Student: An isoleucine on a target helix sits against phenylalanine and proline side chains of an 80-residue minibinder. The target comes from 1-deoxy-D-xylulose-5-phosphate reductoisomerase of the Bacillus subtilis group.

Target: MKNICLLGATGSIGEQTLDVLRTHQDQFQLVSMSFGRNIDKAVPMIEAFQPKFVSVGDLDTYHKLKQMPFSFECQIGLGEEGLIEAAVMEEVDIVVNALLGSVGLIPTVKA

Starting binder: QYFIFAIAWKKKDSDPAKAREFAEKLKNYLEKHVPKSGYVEIEAYVDDEFGFAFVIIKTKNPKEFILKALKYASSYIFKQ

Modelled complex:
Amino acid sequence: MKNICLLGATGSIGEQTLDVLRTHQDQFQLVSMSFGRNIDKAVPMIEAFQPKFVSVGDLDTYHKLKQMPFSFECQIGLGEEGLIEAAVMEEVDIVVNALLGSVGLIPTVKA
Amino acid sequence: QYFIFAIAWKKKDSDPAKAREFAEKLKNYLEKHVPKSGYVEIEAYVDDEFGFAFVIIKTKNPKEFILKALKYASSYIFKQ
């Protein structure tokens, strides 16, 4: 079992990554993810994959997500610091970075 | 339409040379095993402070690359 961090889960690459994880659940597990502002799309993903950590890009979205009653433990982060925290979790084996502009990957890796 | 994304993995041994070797092997694997219908541009970087290696992928077929990269990376990490 390999633990996956997915940055940018609600975009096209994020959706395709989750499709791969969904069809290979015996090999891969989502443990952290991020999205920007699309909470309507992200909540079903969070409920289905039950990640331990979710980072959001927008403060308003952060507050909305913190108010949600998930049946599992899920910690929530914000902004660039949240992205770094999601990627550097001790149990993460592989990071899929689906964010526009790959410049963000280097700061995430250095953290 | 082209998609740009990156895949990074942790190596428990902080050996930059082995991390770069793995990134180059993944690059060669993806170039051989993905249909030529898409454009592929792969870069490999190693951070000396942390045992990370990553590749940056530009392709028209992201789902196929994601699957193959995850399986290859898992096989490499599993065998260490």
């Amino acid at each position: 079992m390999k633990n996956i961090c997915l940055l940018g889960a609600t975009g096209s690459i994020g959706e395709q990554t989750l499709d791969v994880l969904r069809t290979h659940q015996d090999q891969f597990q989502l443990v952290s993810m991020s999205f920007g502002r699309n909470i309507d799309k992200a909540v079903p993903m969070i409920e289905a994959f039950q990640p331990k950590f979710v980072s959001v890009g927008d403060l308003d979205t952060y507050h909305k997500l913190k108010q949600m009653p998930f049946s599992f433990e899920c910690q929530i982060g914000l902004g660039e610091e949240g992205l770094i925290e999601a990627a550097v979790m001790e149990e993460v084996d592989i990071v899929v970075n689906a964010l526009l502009g790959s410049v963000g990957l280097i700061p995430t890796v250095k953290a | 339409q082209y998609f740009i994304f990156a895949i990074a993995w942790k190596k428990k041994d902080s050996d930059p040379a082995k991390a770069r070797e793995f990134a180059e092997k993944l690059k060669n694997y993806l170039e051989k095993h993905v249909p030529k219908s898409g454009y592929v541009e792969i870069e490999a970087y190693v951070d000396d402070e942390f045992g990370f290696a990553f590749v940056i992928i530009k392709t028209k077929n992201p789902k196929e690359f994601i699957l193959k990269a995850l399986k290859y990376a898992s096989s490499y990490i599993f065998k260490q």

What surrounds that residue, Ile13?

Tutor: The binder's second helix lies along the target helix carrying Ile13, Gln16 and Val20, while its first strand pairs with the target strand around Val95. All structures and outcomes here are computed by a model, not measured. Each trial is compared with the baseline, the best design so far.

Student: What does K36N/K63Y do?

Tutor: Predicted affinity increases, and both mutations enter the baseline. On the binder's second helix, Tyr63 gives up lysine's salt bridge to target Asp19 but packs against Asp19 and Val20, keeping a backbone hydrogen bond to Gln16. The ring may cover this surface better, though Asn36, in a loop without steady target contact, could contribute.

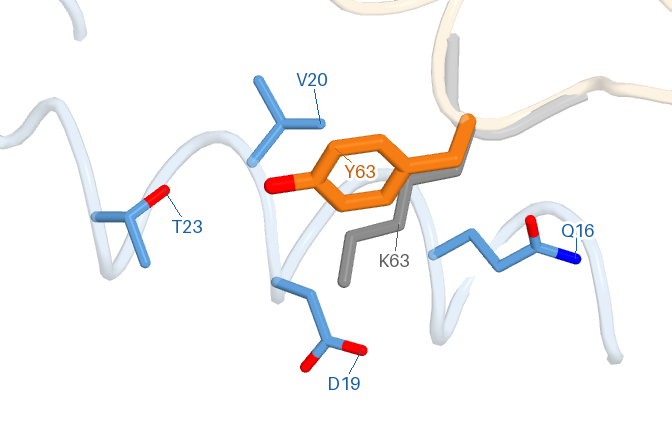
K63Y beside target Gln16, Asp19 and Val20, with the old side chain gray, the new orange and target residues blue. In every panel, a dashed line is a polar contact in that particular model; only those that persist from model to model count as bonds in the text.

Student: And H33E/Y63K?

Tutor: It ranks lower. Binder loop position 33 has no lasting contact either way. Lys63 restores the bridge to target Asp19, which suggests that charge pairing is no substitute for the ring.

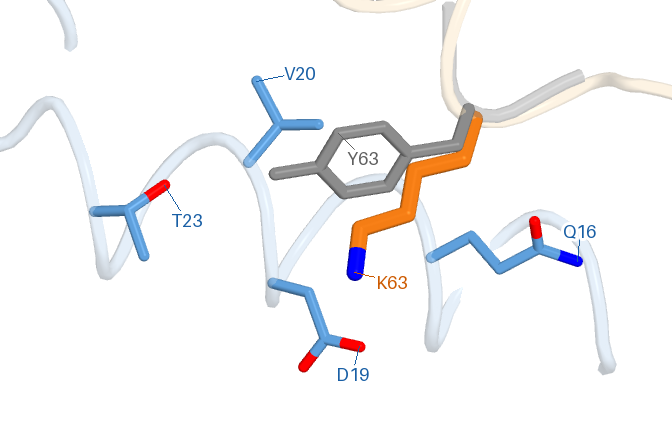
Y63K near target Gln16, Asp19 and Val20.

Student: What about I66S?

Tutor: Predicted affinity is far lower, and the model cannot place the binder reliably. Ile66, on the binder's second helix, rests against target Gln16, Thr17 and Val20. Small, polar serine probably leaves a gap between the helices.

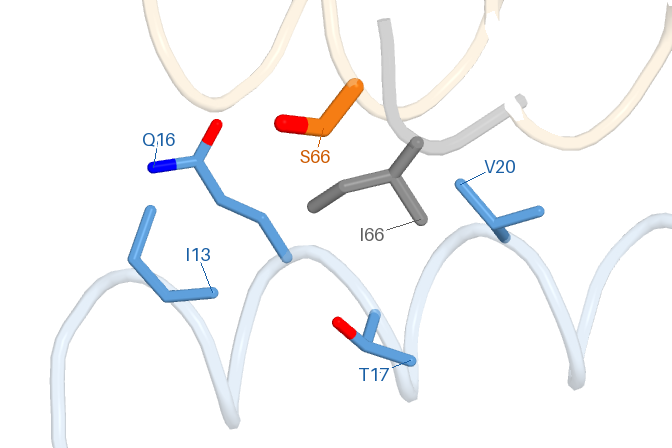
I66S laid onto the earlier pose, with target Gln16, Thr17 and Val20.

Student: How does I7V fare?

Tutor: It is predicted to be advantageous and joins the baseline. In the binder's first strand, Ile7 packs against target Val96, whereas Val7 only grazes Ile94 and Val95. Those contacts don't explain the gain.

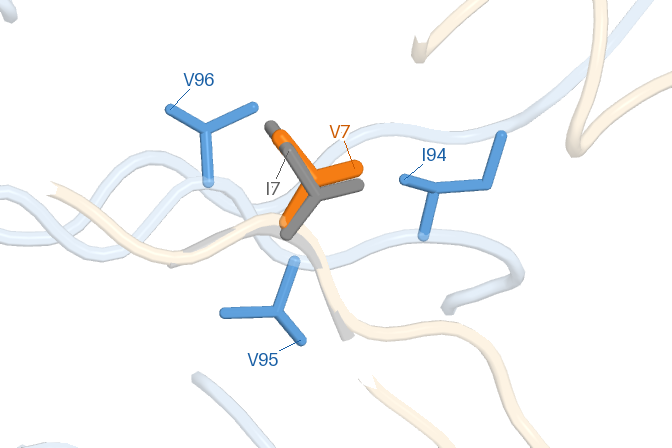
I7V beside target Ile94, Val95 and Val96.

Student: F3Y/D47N?

Tutor: The pair is much less likely to bind, by the model, and has no dependable pose. Beforehand, the binder's strand residue Phe3 lies against target Ser12 and Ile13, and its loop residue Asp47 brushes Val109 and Lys110. This trial cannot separate their effects.

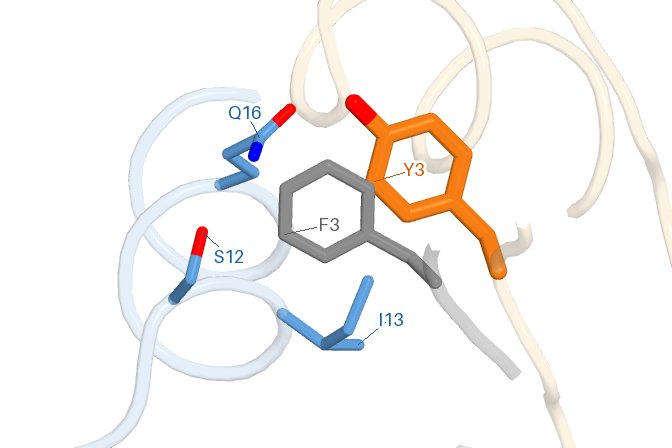
F3Y laid onto the earlier pose, near target Ser12 and Ile13.

Student: What happens with F5W/L70Y?

Tutor: Predicted affinity decreases sharply, again with an uncertain pose. The binder's Phe5 packs from its strand onto target Ile13, and Leu70 from its helix onto Phe28 and Ile94. Both replacements are bulkier, so either might crowd a hydrophobic fit.

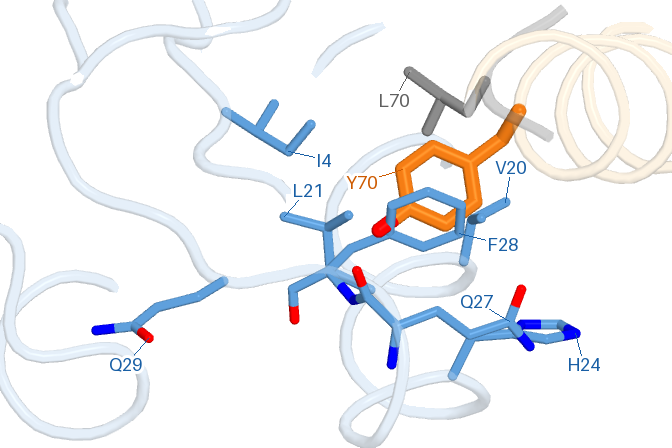
L70Y laid onto the earlier pose, near target Val20, His24 and Phe28.

Student: And F50Y/Y63K/S74Y?

Tutor: That ranks far lower. In a binder loop, Phe50's packing against target Val88, Lys110 and Ala111 gives way to glancing contacts. Lys63 again replaces the ring with a bridge to Asp19. Helical Tyr74 adds target Gln27 and Phe28 to its Lys2 contact, but binder Lys71 loses Phe28, and Lys10 loses its hydrogen bond to Glu90. No single cause is isolated.

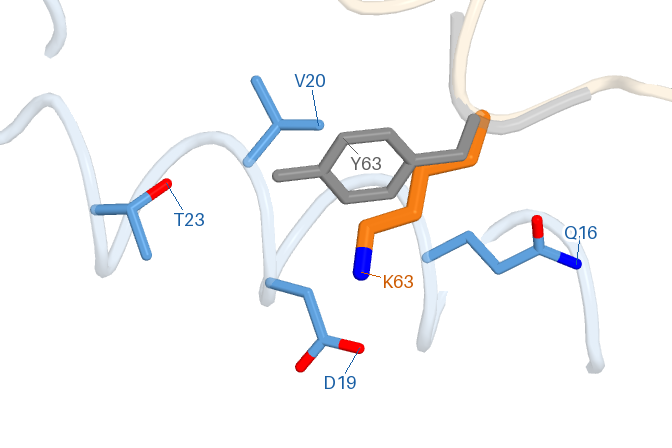
Y63K with target Gln16, Asp19 and Val20.

Student: What of K12R?

Tutor: It is predicted to be tolerated, ranking about the same, and is not kept. Neither positive side chain in this binder loop holds a target contact, although binder Phe50 loses its packing on target Lys110.

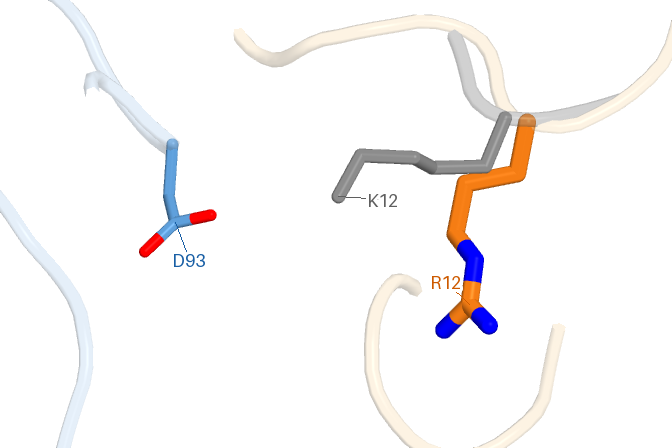
K12R near target Asp93.

Student: A8R/K10F/E49F?

Tutor: Predicted affinity is lower. The binder shifts, and its strand pairs differently: position 8 now bonds to the backbone of target Asp93 instead of Val95, and Ile4 pairs with Asn97. Phe10 loses lysine's hydrogen bonds to the backbone of target Met89, Glu90 and Val92, which a phenyl ring cannot make. Binder Phe5 leaves Ile13, and loop position 49 loses its faint touch on Lys110. The original alignment seems preferable.

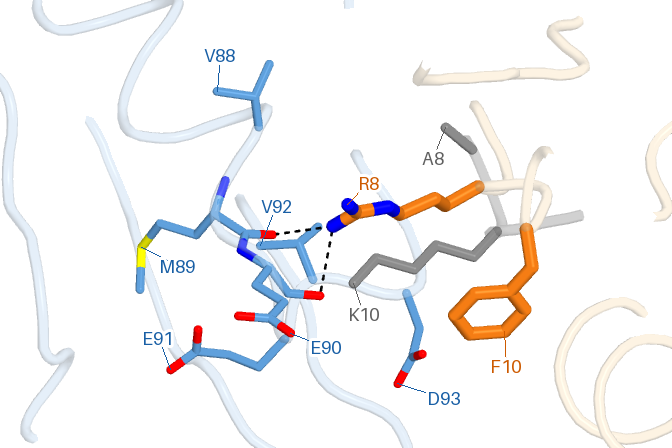
A8R and K10F, with the old binder laid onto the new pose, near target Met89, Glu90, Val92 and Asp93.

Student: How about A8E/K71E?

Tutor: This is predicted to be damaging. Binder Glu8 keeps the pairing with target Val95 and adds a hydrogen bond to Thr108. But helical Glu71 only skims Phe28, where lysine packs, and binder Lys10 loses its bonds to target Glu90 and Val92. The losses may outweigh the gain.

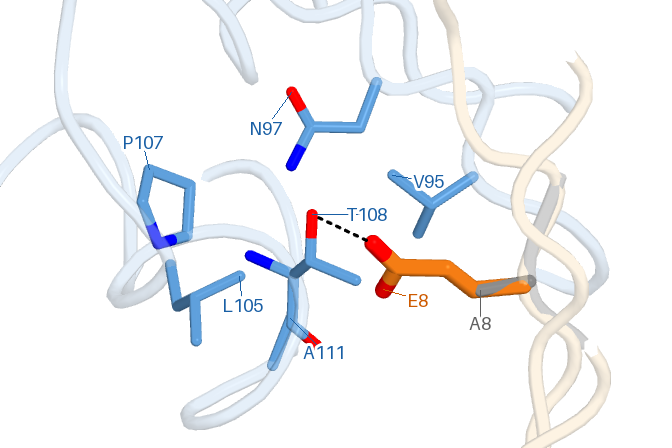
A8E beside target Val95 and Thr108.

Student: And A6T/W9F/F54I?

Tutor: Predicted affinity is higher, and all three enter the baseline. In the binder's first strand, Thr6 keeps the pairing with target Asn97, and its hydroxyl suits a new hydrogen bond to Gly104's backbone. Phe9 settles against Ile94, which tryptophan only brushes. Ile54, in the third strand, gains a light touch on target Leu105. Any of them could be responsible.

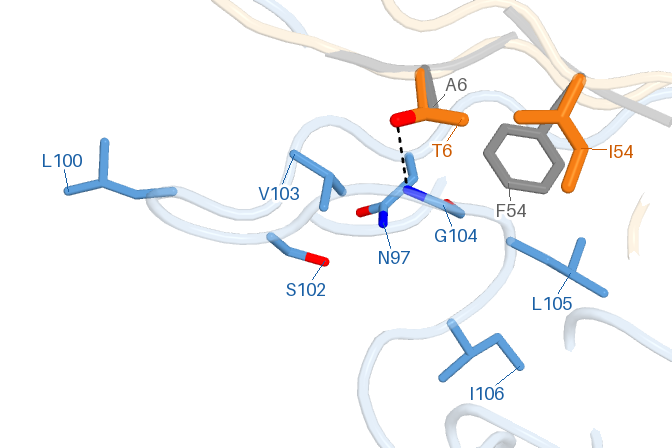
A6T and F54I near target Asn97, Gly104 and Leu105.

Student: What does D47N do alone?

Tutor: It ranks far lower. This binder loop residue loses only a marginal contact with target Leu105, too little to explain the drop. Perhaps its charge supports the loop's shape. It could also account for the earlier F3Y/D47N result.

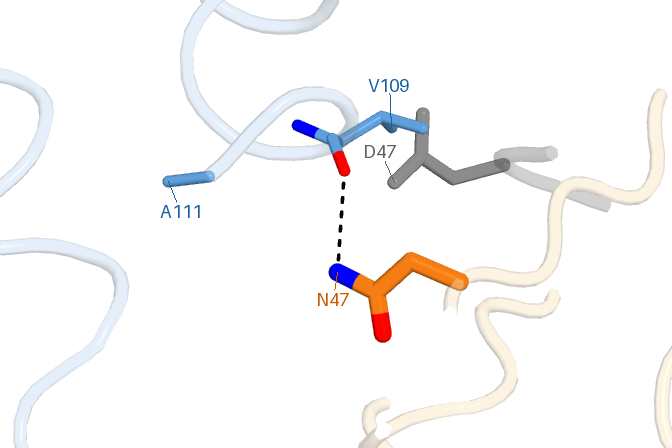
D47N, with the old binder laid onto the new pose, near target Val109 and Ala111.

Student: And D47N/F50Y?

Tutor: Predicted affinity is much lower. Binder Asn47 again lacks a steady contact, and Tyr50 just reaches target Glu90, where Phe50 now holds nothing. Binder Lys10's packing moves from target Asp93 to Val92. D47N alone is enough for a large drop.

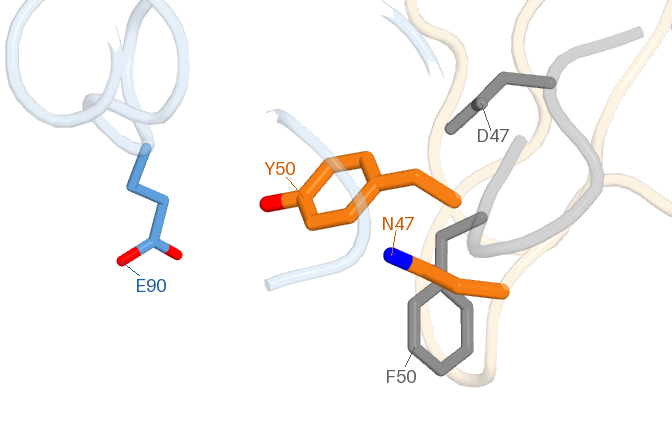
F50Y and D47N, with the old binder laid onto the new pose, near target Glu90.

Student: F3Y/E49K/Y63K?

Tutor: It is less likely to bind, by the model. Binder Tyr3 retains target Ile13 and adds Ser12, position 49 trades a faint touch on Val109 for one on Lys110, and Lys63 bridges to Asp19. The contacts show no obvious loss, though the missing ring at 63 is a suspect.

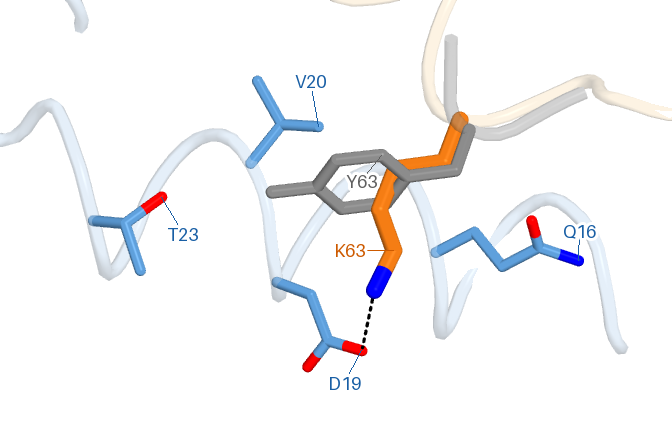
Y63K against target Gln16, Asp19 and Val20.

Student: What about E49K/F50Y?

Tutor: Predicted affinity decreases. Binder Tyr50 gains packing on target Val88 and Ala111, while Lys49 loses glutamate's slight contact with Val109. Reversing the loop's charge might be costly, but the tyrosine cannot be ruled out.

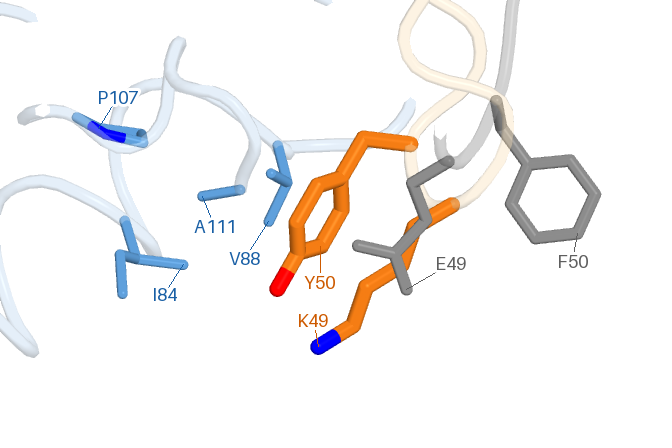
F50Y and E49K, with the old binder laid onto the new pose, near target Val88 and Ala111.

Student: And F3Y/S74D?

Tutor: That pair ranks lower. Binder Tyr3 sits on target Ile13 as phenylalanine does. Asp74, like serine, only skims target Lys2 and Phe28, adding Gln27 but no salt bridge. A hydroxyl or charge beside a hydrophobic patch may cost more in lost water interactions than it earns.

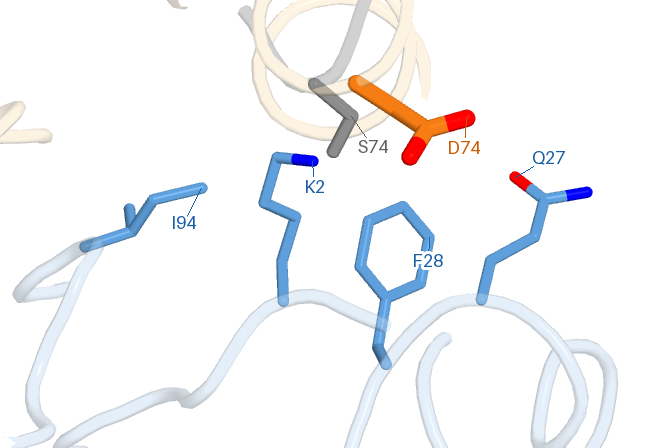
S74D near target Lys2, Gln27 and Phe28.

Student: F3Y/Y63K?

Tutor: It is predicted to be damaging. Binder position 3 keeps target Ile13, and Lys63 keeps tyrosine's partners while bridging to Asp19. Similar contacts leave the cause unclear.

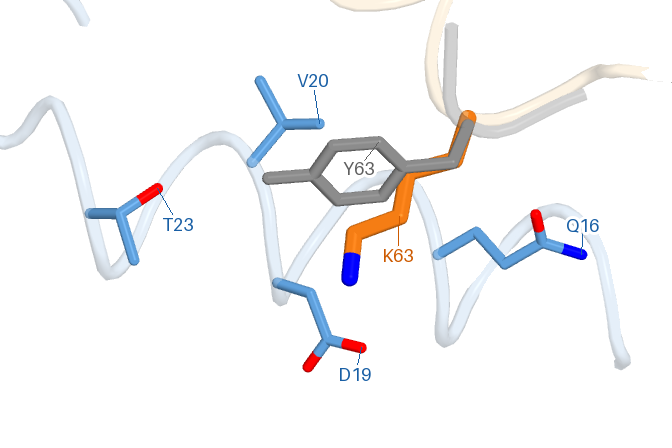
Y63K alongside target Gln16, Asp19 and Val20.

Student: Which design comes out best?

Tutor: The one carrying A6T/I7V/W9F/K36N/F54I/K63Y. It ranks far higher than the start, with a confidently predicted interface.

Final binder: QYFIFTVAFKKKDSDPAKAREFAEKLKNYLEKHVPNSGYVEIEAYVDDEFGFAIVIIKTKNPYEFILKALKYASSYIFKQ

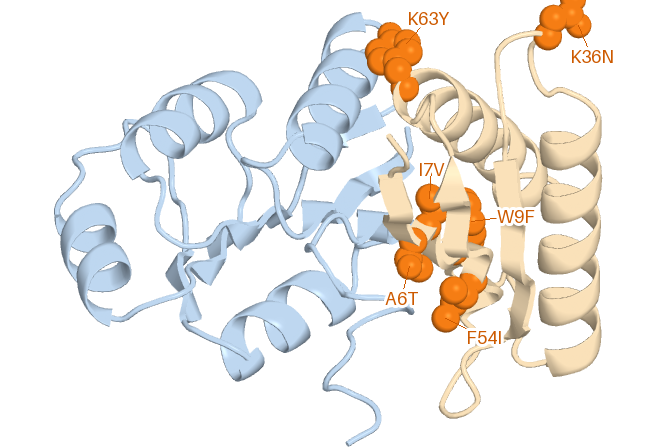
The final complex, with the target pale blue, the binder pale orange and changed side chains as orange spheres.

Student: So what does this target want from a binder?

Tutor: The predictions favor a paired strand beside a well-packed helix. Binder positions 6, 8 and 10 pair with target Asn97, Val95 and Asp93. The favored strand has threonine at 6 bonding to Gly104, valine at 7, small alanine at 8, phenylalanine at 9 against Ile94, and lysine at 10 bonding to the target loop's backbone.

Binder Phe3, Phe5 and Pro62 cover target Ile13. Along the binder helix, hydrophobic Ile66 and Leu67 meet target Val20, and Leu70 meets Phe28 and Ile94. Tyrosine is favored over lysine at 63, despite the available salt bridge, though that swap never occurs alone.

The clearest things to avoid are serine at binder position 66 and asparagine in place of Asp47, even though the latter hardly contacts the target. Combinations with tyrosine at 3 or 50, larger rings at 5 and 70, or charge at 8 also rank lower, but there the blame is uncertain.